# An antibody Fv against a bacterial ArsR-family transcriptional regulator

The Fv covers a mixed surface on this bacterial ArsR-family transcriptional regulator. The heavy chain lies over strands and an adjoining loop, while the light chain reaches from that loop onto a helical patch with both hydrophobic and acidic side chains.

Target sequence: MAKLNDQTLEHVAQRFKILGEPMRLRLLACLQQGERCVQDLVSETGAGQANVSKHLSLMISHGILGRRKEGLHVYYFIADDSVYDLCDLVCESIAEKAEGVQRLFSQAGG

Starting Fv: VH: EVQLVQSGAEVKKPGESLKISCKGSGYTFTLSNIGWVRQMPGKGLEWMGIIFIAVSDTRYSPSFQGQVTISADKSITTAYLQWSSLKASDTAMYYCARSDGRHEYMFDHWGQGTLVTVSS VL: DIVMTQTPLSSPVTLGQPASISCRSSQSFAGSMRGNLFYWLQQRPGQPPRLLIYEISKRLSGVPDRFSGSGAGTDFTLKISRVEAEDVGVYYCMQGVRLPLTFGGGTKVEIK

Computed backbone of the complex, before any changes:
């Protein structure tokens, strides 16, 4: 935390706020295998196109996603590879805590 | 029909340069990626690297970083693997493989292979 | 680097009998965002590799249903329910969870 100051603190907090949305995490999960167009993301998430587009635009504006145009289609992709590492770290931490609680119940018998 | 056609076998001496090719057809080249895989004689498969064609982004295995160059020419739908100075240990079969941009490591089509022999 | 360890190294099988190939990763894929990026490849003698299974258990179009993949965490399995002569070759697992992409060492399936 030595390099956190008022300016860097705000940027760090904003990144966590962007990632702290279940719909955006679902979109990132869809994109983890490769690029997708809006129609693919709508189909895979079951959400409305306006809602999907809103979340994509937000992640674009913060550099989490990139986009490219090919013919009449726009393709979205994960541009910030640190997203993978962050999600994996958090998921591993949650899983370890859940396993610890489960072991306590097993040992206590009740 | 998706096809990857690789350039022919090469016999080279240590220290020589080499550029082998992988020409894709039957699909939109820029909607896909090309990976390169080495198979040394009698050995298994080794991932060398991949080029994401649309964005011209190339990723290398650490074992091959600085040893080879992966590139592509979109105008002729061709990917390349290149050495500036071959070693005898580069003797191997080299495969290209394509993946759909939607599944960036799902190598569903493979070239026929290019045998490279490096001997004094 | 994620190390992929295959067993057995060689699997001689009687025609029509099942074969089972194991692949163990050095790191668990459980909870990983890309944890389902796991593949099985087949290489027949003298041929390039061929993709069989992606996303742990999904068969590529044109792959016979006698091939099935399963697994989670560190342990993955390819099963051939009834081995045919055309199934002779070397089978490789591959992971795309973390770069560099890595393969298992291969399992040779042969008819005895």
């Amino acid at each position: 935390m030595a390099k956190l100051n008022d300016q860097t603190l705000e940027h760090v907090a904003q990144r966590f706020k962007i990632l702290g949305e279940p719909m955006r995490l679902r979109l990132l999960a869809c994109l983890q295998q490769g690029e997708r167009c809006v129609q693919d993301l709508v189909s895979e998430t079951g959400a409305g196109q306006a809602n999907v587009s809103k979340h994509l635009s937000l992640m674009i504006s913060h550099g989490i996603l990139g986009r490219r145009k090919e013919g009449l289609h726009v393709y979205y992709f994960i541009a910030d590879d640190s997203v993978y590492d962050l999600c994996d770290l958090v998921c591993e931490s949650i899983a370890e805590k859940a396993e610890g609680v489960q072991r306590l119940f097993s040992q206590a018998g009740g | 029909e998706v096809q990857l056609v690789q350039s022919g076998a090469e016999v080279k001496k240590p220290g020589e340069s080499l550029k082998i090719s992988c020409k894709g057809s039957g699909y939109t080249f820029t909607l896909s990626n090309i990976g390169w895989v080495r198979q040394m004689p009698g050995k298994g498969l080794e991932w060398m690297g991949i080029i994401f064609i649309a964005v011209s982004d190339t990723r290398y295995s650490p074992s091959f970083q600085g040893q080879v160059t992966i590139s592509a020419d979109k105008s002729i739908t061709t990917a390349y693997l290149q050495w500036s100075s071959l070693k005898a240990s580069d003797t191997a079969m080299y495969y290209c493989a394509r993946s759909d941009g939607r599944h960036e490591y799902m190598f569903d089509h493979w070239g026929q292979g290019t045998l490279v022999t490096v001997s004094s | 680097d994620i190390v992929m360890t295959q067993t057995p190294l060689s699997s001689p099988v009687t025609l029509g009998q099942p074969a089972s190939i194991s692949c163990r990763s050095s790191q668990s894929f459980a909870g990983s965002m890309r944890g389902n990026l796991f593949y099985w490849l087949q290489q027949r003698p003298g041929q390039p590799p061929r993709l069989l299974i992606y996303e742990i258990s999904k068969r590529l179009s044109g792959v016979p249903d006698r091939f099935s993949g399963s697994g989670a965490g560190t342990d993955f399995t390819l099963k051939i329910s009834r081995v045919e002569a055309e199934d002779v070759g070397v089978y490789y697992c591959m992971q795309g969870v973390r770069l560099p992409l890595t393969f298992g060492g291969g399992t040779k399936v042969e008819i005895k």

Nothing here is measured: all structures and outcomes come from computational prediction. Residues are numbered sequentially along each chain, not by an antibody scheme. Each mutant is compared with the parent, meaning the best design up to that point.

## The heavy-chain loops facing the target's strands

The edit A54->G removes a methyl group from heavy-chain CDR-H2, where the alanine rests against target R68. Predicted binding is stronger. The glycine only grazes R68, and elsewhere heavy-chain E104 loses its packing against target G34. Lost contacts do not explain a gain, but the loop may sit more comfortably with less bulk or a freer backbone. This mutant becomes the parent.

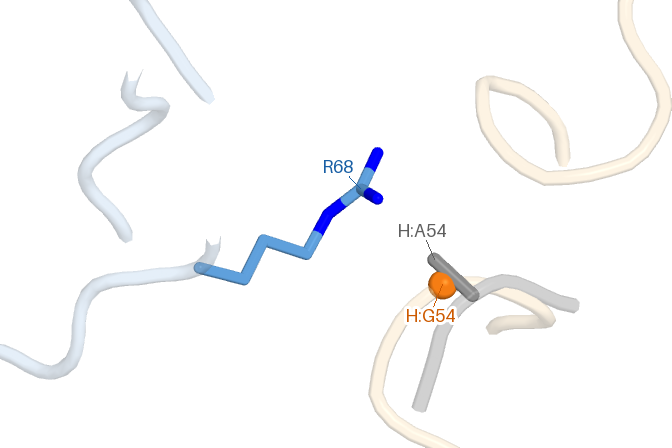
Heavy-chain A54->G beside target R68, with the old side chain in gray, the new residue in orange and the target in blue. Dashes in these pictures mark polar contacts in a single prediction; some don't hold up in repeat predictions, and the text doesn't count them.

Heavy-chain G101, in CDR-H3, makes a backbone-to-backbone hydrogen bond with target E35, and G101->H gives it a side chain. The edit is predicted to be beneficial. Histidine keeps the backbone bond, adds another hydrogen bond to E35 and lies against target E35 and Y75. Its flat, polar ring probably fills unused space while offering a partner to the carboxylate. H101 is carried forward.

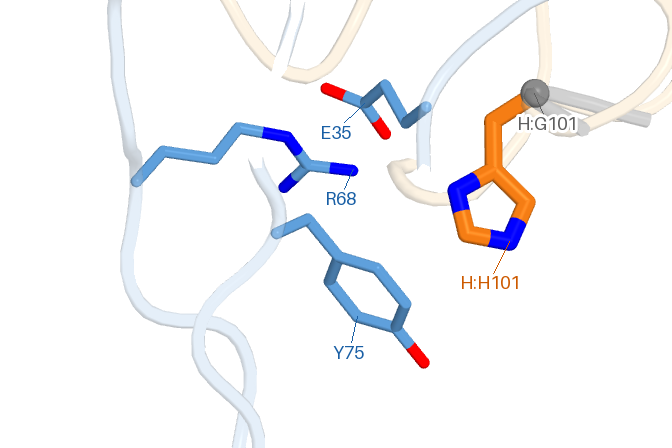
Heavy-chain G101->H with target E35, R68 and Y75.

Back in CDR-H2, heavy-chain G54->Y puts a large aromatic ring where glycine just brushes target R68. Predicted binding is far weaker, and the Fv can no longer be placed reliably on the target. With glycine ahead of alanine and tyrosine far behind glycine, the likely reading is that this position has very little room. The parent keeps G54.

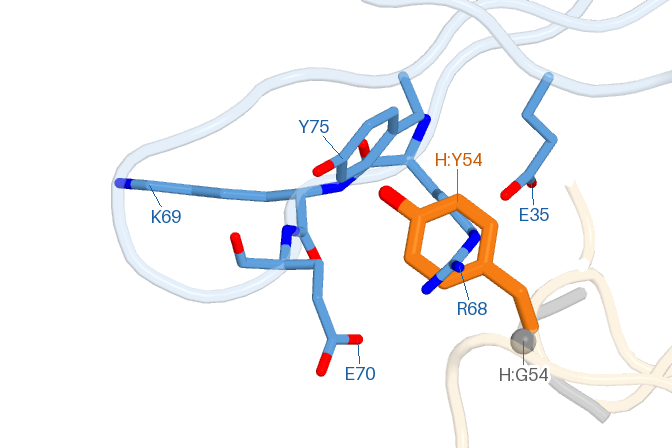
Heavy-chain G54->Y overlaid on the parent's pose, with target E35, R68, K69, E70 and Y75.

## Around the target's Q33–R36 loop

Light-chain N36->S shortens a CDR-L1 residue that has only glancing contact with target Q32 and Q33. The predicted effect is neutral. Serine skims the same two glutamines, which suggests that either small polar side chain serves in this parent. N36 stays.

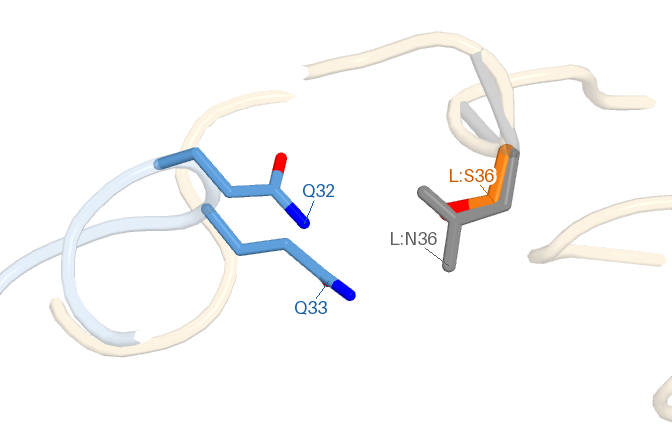
Light-chain N36->S near target Q32 and Q33.

Heavy-chain H101->R replaces the ring that hydrogen-bonds to target E35 and leans on Y75 with a long, positively charged side chain. This is expected to hurt badly. Arginine retains the backbone pairing and the packing against both residues, bonds to the E35 backbone and even adds a salt bridge to target D40. These contacts do not account for so large a loss, though a flexible arginine may fit the space less well than a compact ring. The parent is unchanged.

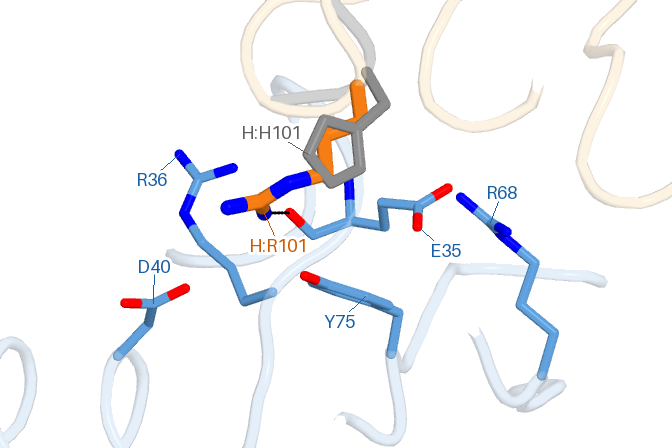
Heavy-chain H101->R among target E35, R36, D40, R68 and Y75.

At the same position, heavy-chain H101->D sets a short acid in place of the histidine that contacts target E35 and Y75. The edit is predicted to be strongly deleterious, and no dependable model of the complex emerges. Repulsion from E35 is plausible, but charge alone cannot be the rule, since arginine also fares poorly. Histidine, which is retained, may suit the site because it supplies both a ring and hydrogen bonding without needing a full charge.

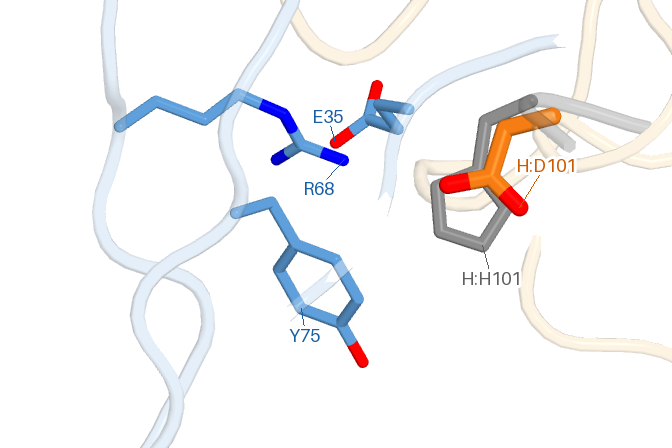
Heavy-chain H101->D with target E35, R68 and Y75.

Heavy-chain V55 in CDR-H2 sits against target strand residues R68 and F77, and V55->M lengthens it. Predicted binding is essentially unchanged. Methionine holds on to F77 and trades R68 for E35 in the target's loop, apparently an even exchange. The edit is not taken up.

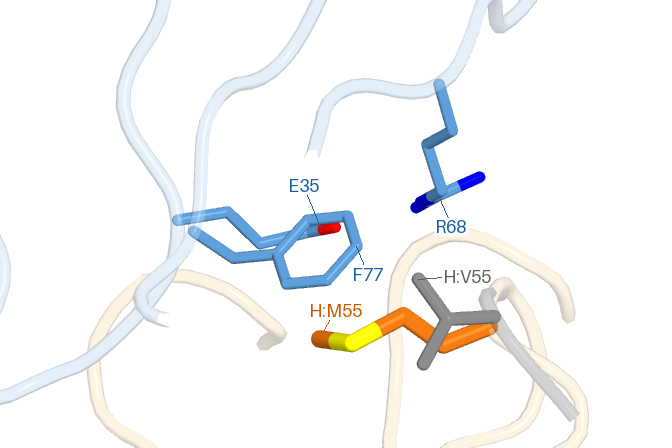
Heavy-chain V55->M beside target E35, R68 and F77.

In CDR-H3, heavy-chain E104->N shortens and neutralizes a residue that packs against target Q33 and pairs with its backbone. The edit is expected to help. Asparagine keeps only the backbone bond, but heavy-chain H103 now packs against Q33, and light-chain M33 reaches target L25 and A29. Meanwhile light-chain R34 loses its packing against target Q32, and light-chain R98 its salt bridge to target D88. Shedding a negative charge near an acidic surface may be favorable, or the shorter side chain may let neighboring loops settle. N104 joins the parent.

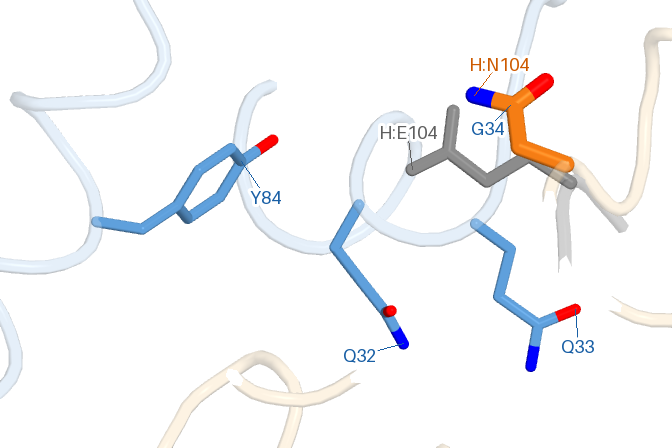
Heavy-chain E104->N with target Q32, Q33, G34 and Y84.

Heavy-chain R102->P alters a CDR-H3 residue that forms a salt bridge with target D40. The arginine also lies against target R36, despite their like charges, and hydrogen-bonds to it through the backbone. Binding is predicted to be much weaker, with no trustworthy placement of the Fv. Proline cannot form the salt bridge, lacks a backbone NH and restricts the loop's shape, and any of these could be responsible. R102 remains.

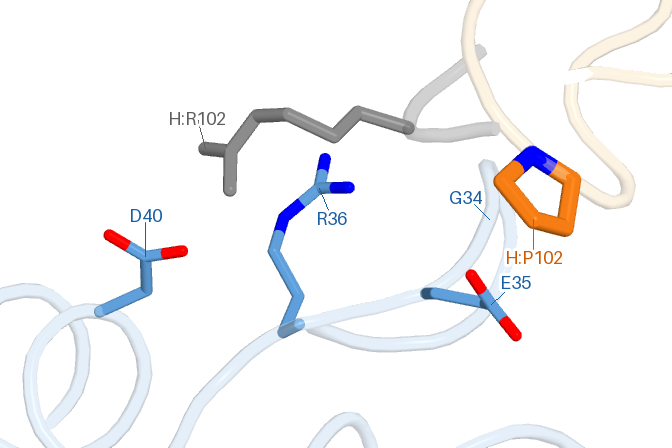
Heavy-chain R102->P overlaid on the parent's pose, with target G34, E35, R36 and D40.

Its neighbor, heavy-chain H103, both hydrogen-bonds to and packs against target Q33, and H103->W enlarges the ring. The prediction is weaker binding. Tryptophan still touches Q33 but makes no hydrogen bond to it, and a bond that light-chain N36 makes to target Q32 in this parent also disappears. Extra bulk seems a poor substitute for polar pairing with these glutamines, and H103 is kept.

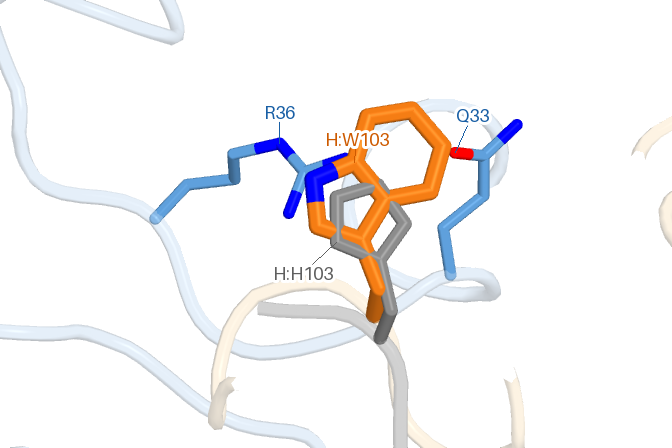
Heavy-chain H103->W near target Q33 and R36.

## The helical patch and its surroundings

Light-chain M33->S puts a small polar residue into CDR-L1. The methionine nestles among target L25, L28, A29, Y84 and C87, with backbone hydrogen bonds to Q32 and D88. This edit is predicted to be deleterious. Serine keeps only A29 as a packing partner and hydrogen-bonds to target Q32 and Q33. Light-chain R34 and R98 gain contacts with target Q32 and D88 respectively, while heavy-chain R102 stops packing against target R36 and heavy-chain H103 lets go of Q33. The new polar contacts probably cannot repay the loss of hydrophobic burial. M33 stays in the parent.

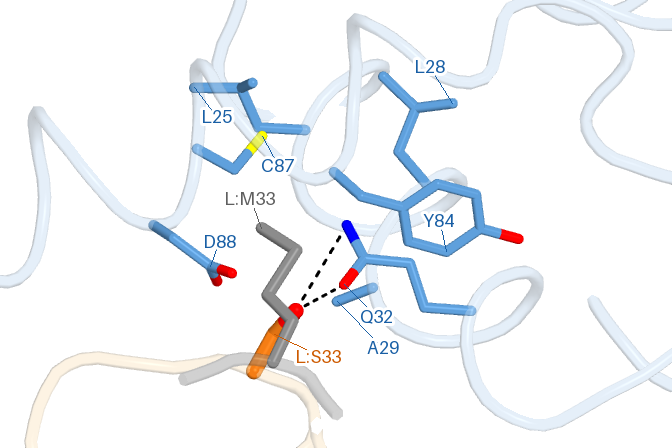
Light-chain M33->S with target L25, L28, A29, Q32, Y84, C87 and D88.

Light-chain L99->I moves the branch point of a CDR-L3 side chain that has no consistent contact with the target. The swap is predicted to be neutral. Isoleucine does not engage the target either, which likely explains the indifference. The parent keeps leucine.

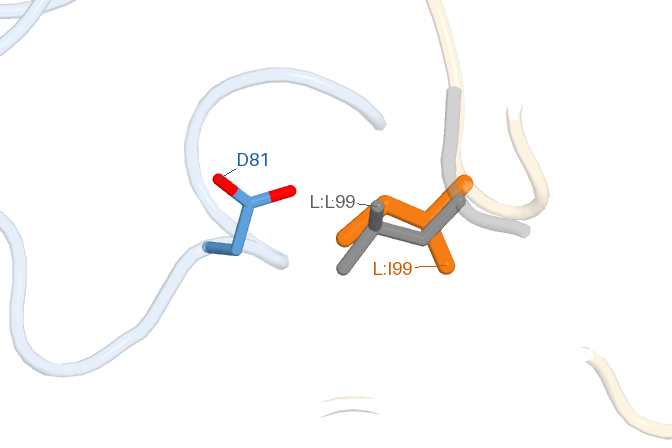
Light-chain L99->I with target D81.

Over on the strands, heavy-chain V55->T introduces a hydroxyl into the side chain that meets target R68 and F77. It is expected neither to help nor to hurt. Threonine keeps F77 and loses R68, while light-chain R34 regains packing against target Q32. Valine, methionine and threonine all reach F77, so modest packing there may be enough. V55 is left in place.

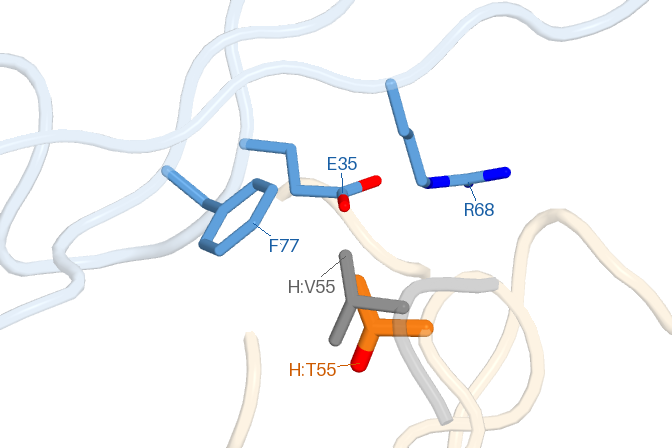
Heavy-chain V55->T beside target E35, R68 and F77.

Heavy-chain R59 in CDR-H2 forms a salt bridge with the target's helical residue D81, and R59->V makes it short and nonpolar. Predicted binding stays about level. Valine has no lasting target contact, heavy-chain V55 slips off target R68, and light-chain R34 picks up target Q32. The salt bridge appears to contribute little overall, as is common where water competes for the charges. The edit is not carried forward.

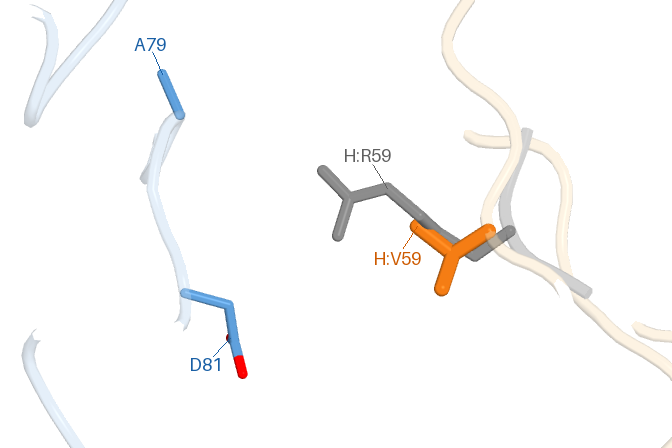
Heavy-chain R59->V near target A79 and D81.

## The interface as a whole

The best design of the series carries heavy-chain A54->G/G101->H/E104->N with the light chain unchanged. Its predicted binding is far stronger than that of the starting Fv, and its interface is modelled with confidence.

Final Fv: VH: EVQLVQSGAEVKKPGESLKISCKGSGYTFTLSNIGWVRQMPGKGLEWMGIIFIGVSDTRYSPSFQGQVTISADKSITTAYLQWSSLKASDTAMYYCARSDHRHNYMFDHWGQGTLVTVSS VL: DIVMTQTPLSSPVTLGQPASISCRSSQSFAGSMRGNLFYWLQQRPGQPPRLLIYEISKRLSGVPDRFSGSGAGTDFTLKISRVEAEDVGVYYCMQGVRLPLTFGGGTKVEIK

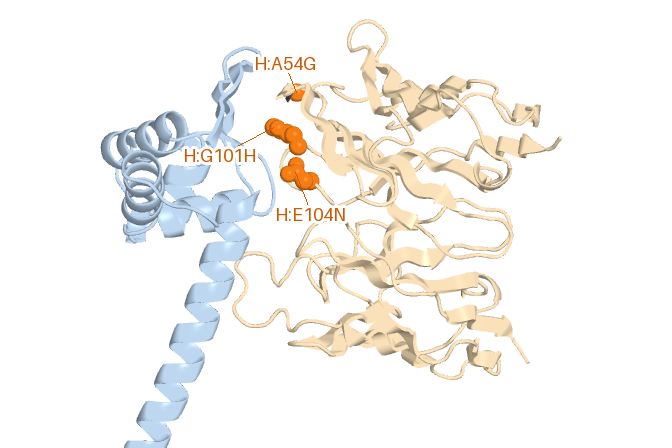
The whole final complex, with the target in pale blue, the Fv in pale orange and the side chains that differ from the start as orange spheres.

The predictions favor a CDR-H3 that follows the target's Q33–R36 loop through backbone hydrogen bonds. Along it, the preferred heavy-chain residues are histidine at 101 against target E35 and Y75, arginine at 102 reaching target D40, histidine at 103 bonding to target Q33, and asparagine over glutamate at 104. The other apparent anchor is light-chain 33, where a hydrophobic methionine fits among the target's helices. Beside target R68, heavy-chain 54 does best as glycine.

Heavy-chain T30 and L31 also contact the target's strands, but their importance is untested. Heavy-chain 55 and 59 and light-chain 36 and 99 tolerate the substitutions tried. In the heavy chain, the predictions argue against bulk at 54, arginine or aspartate at 101, proline at 102 and tryptophan at 103, and in the light chain against a small polar residue at 33. On this surface they appear to reward side-chain fit more reliably than salt bridges.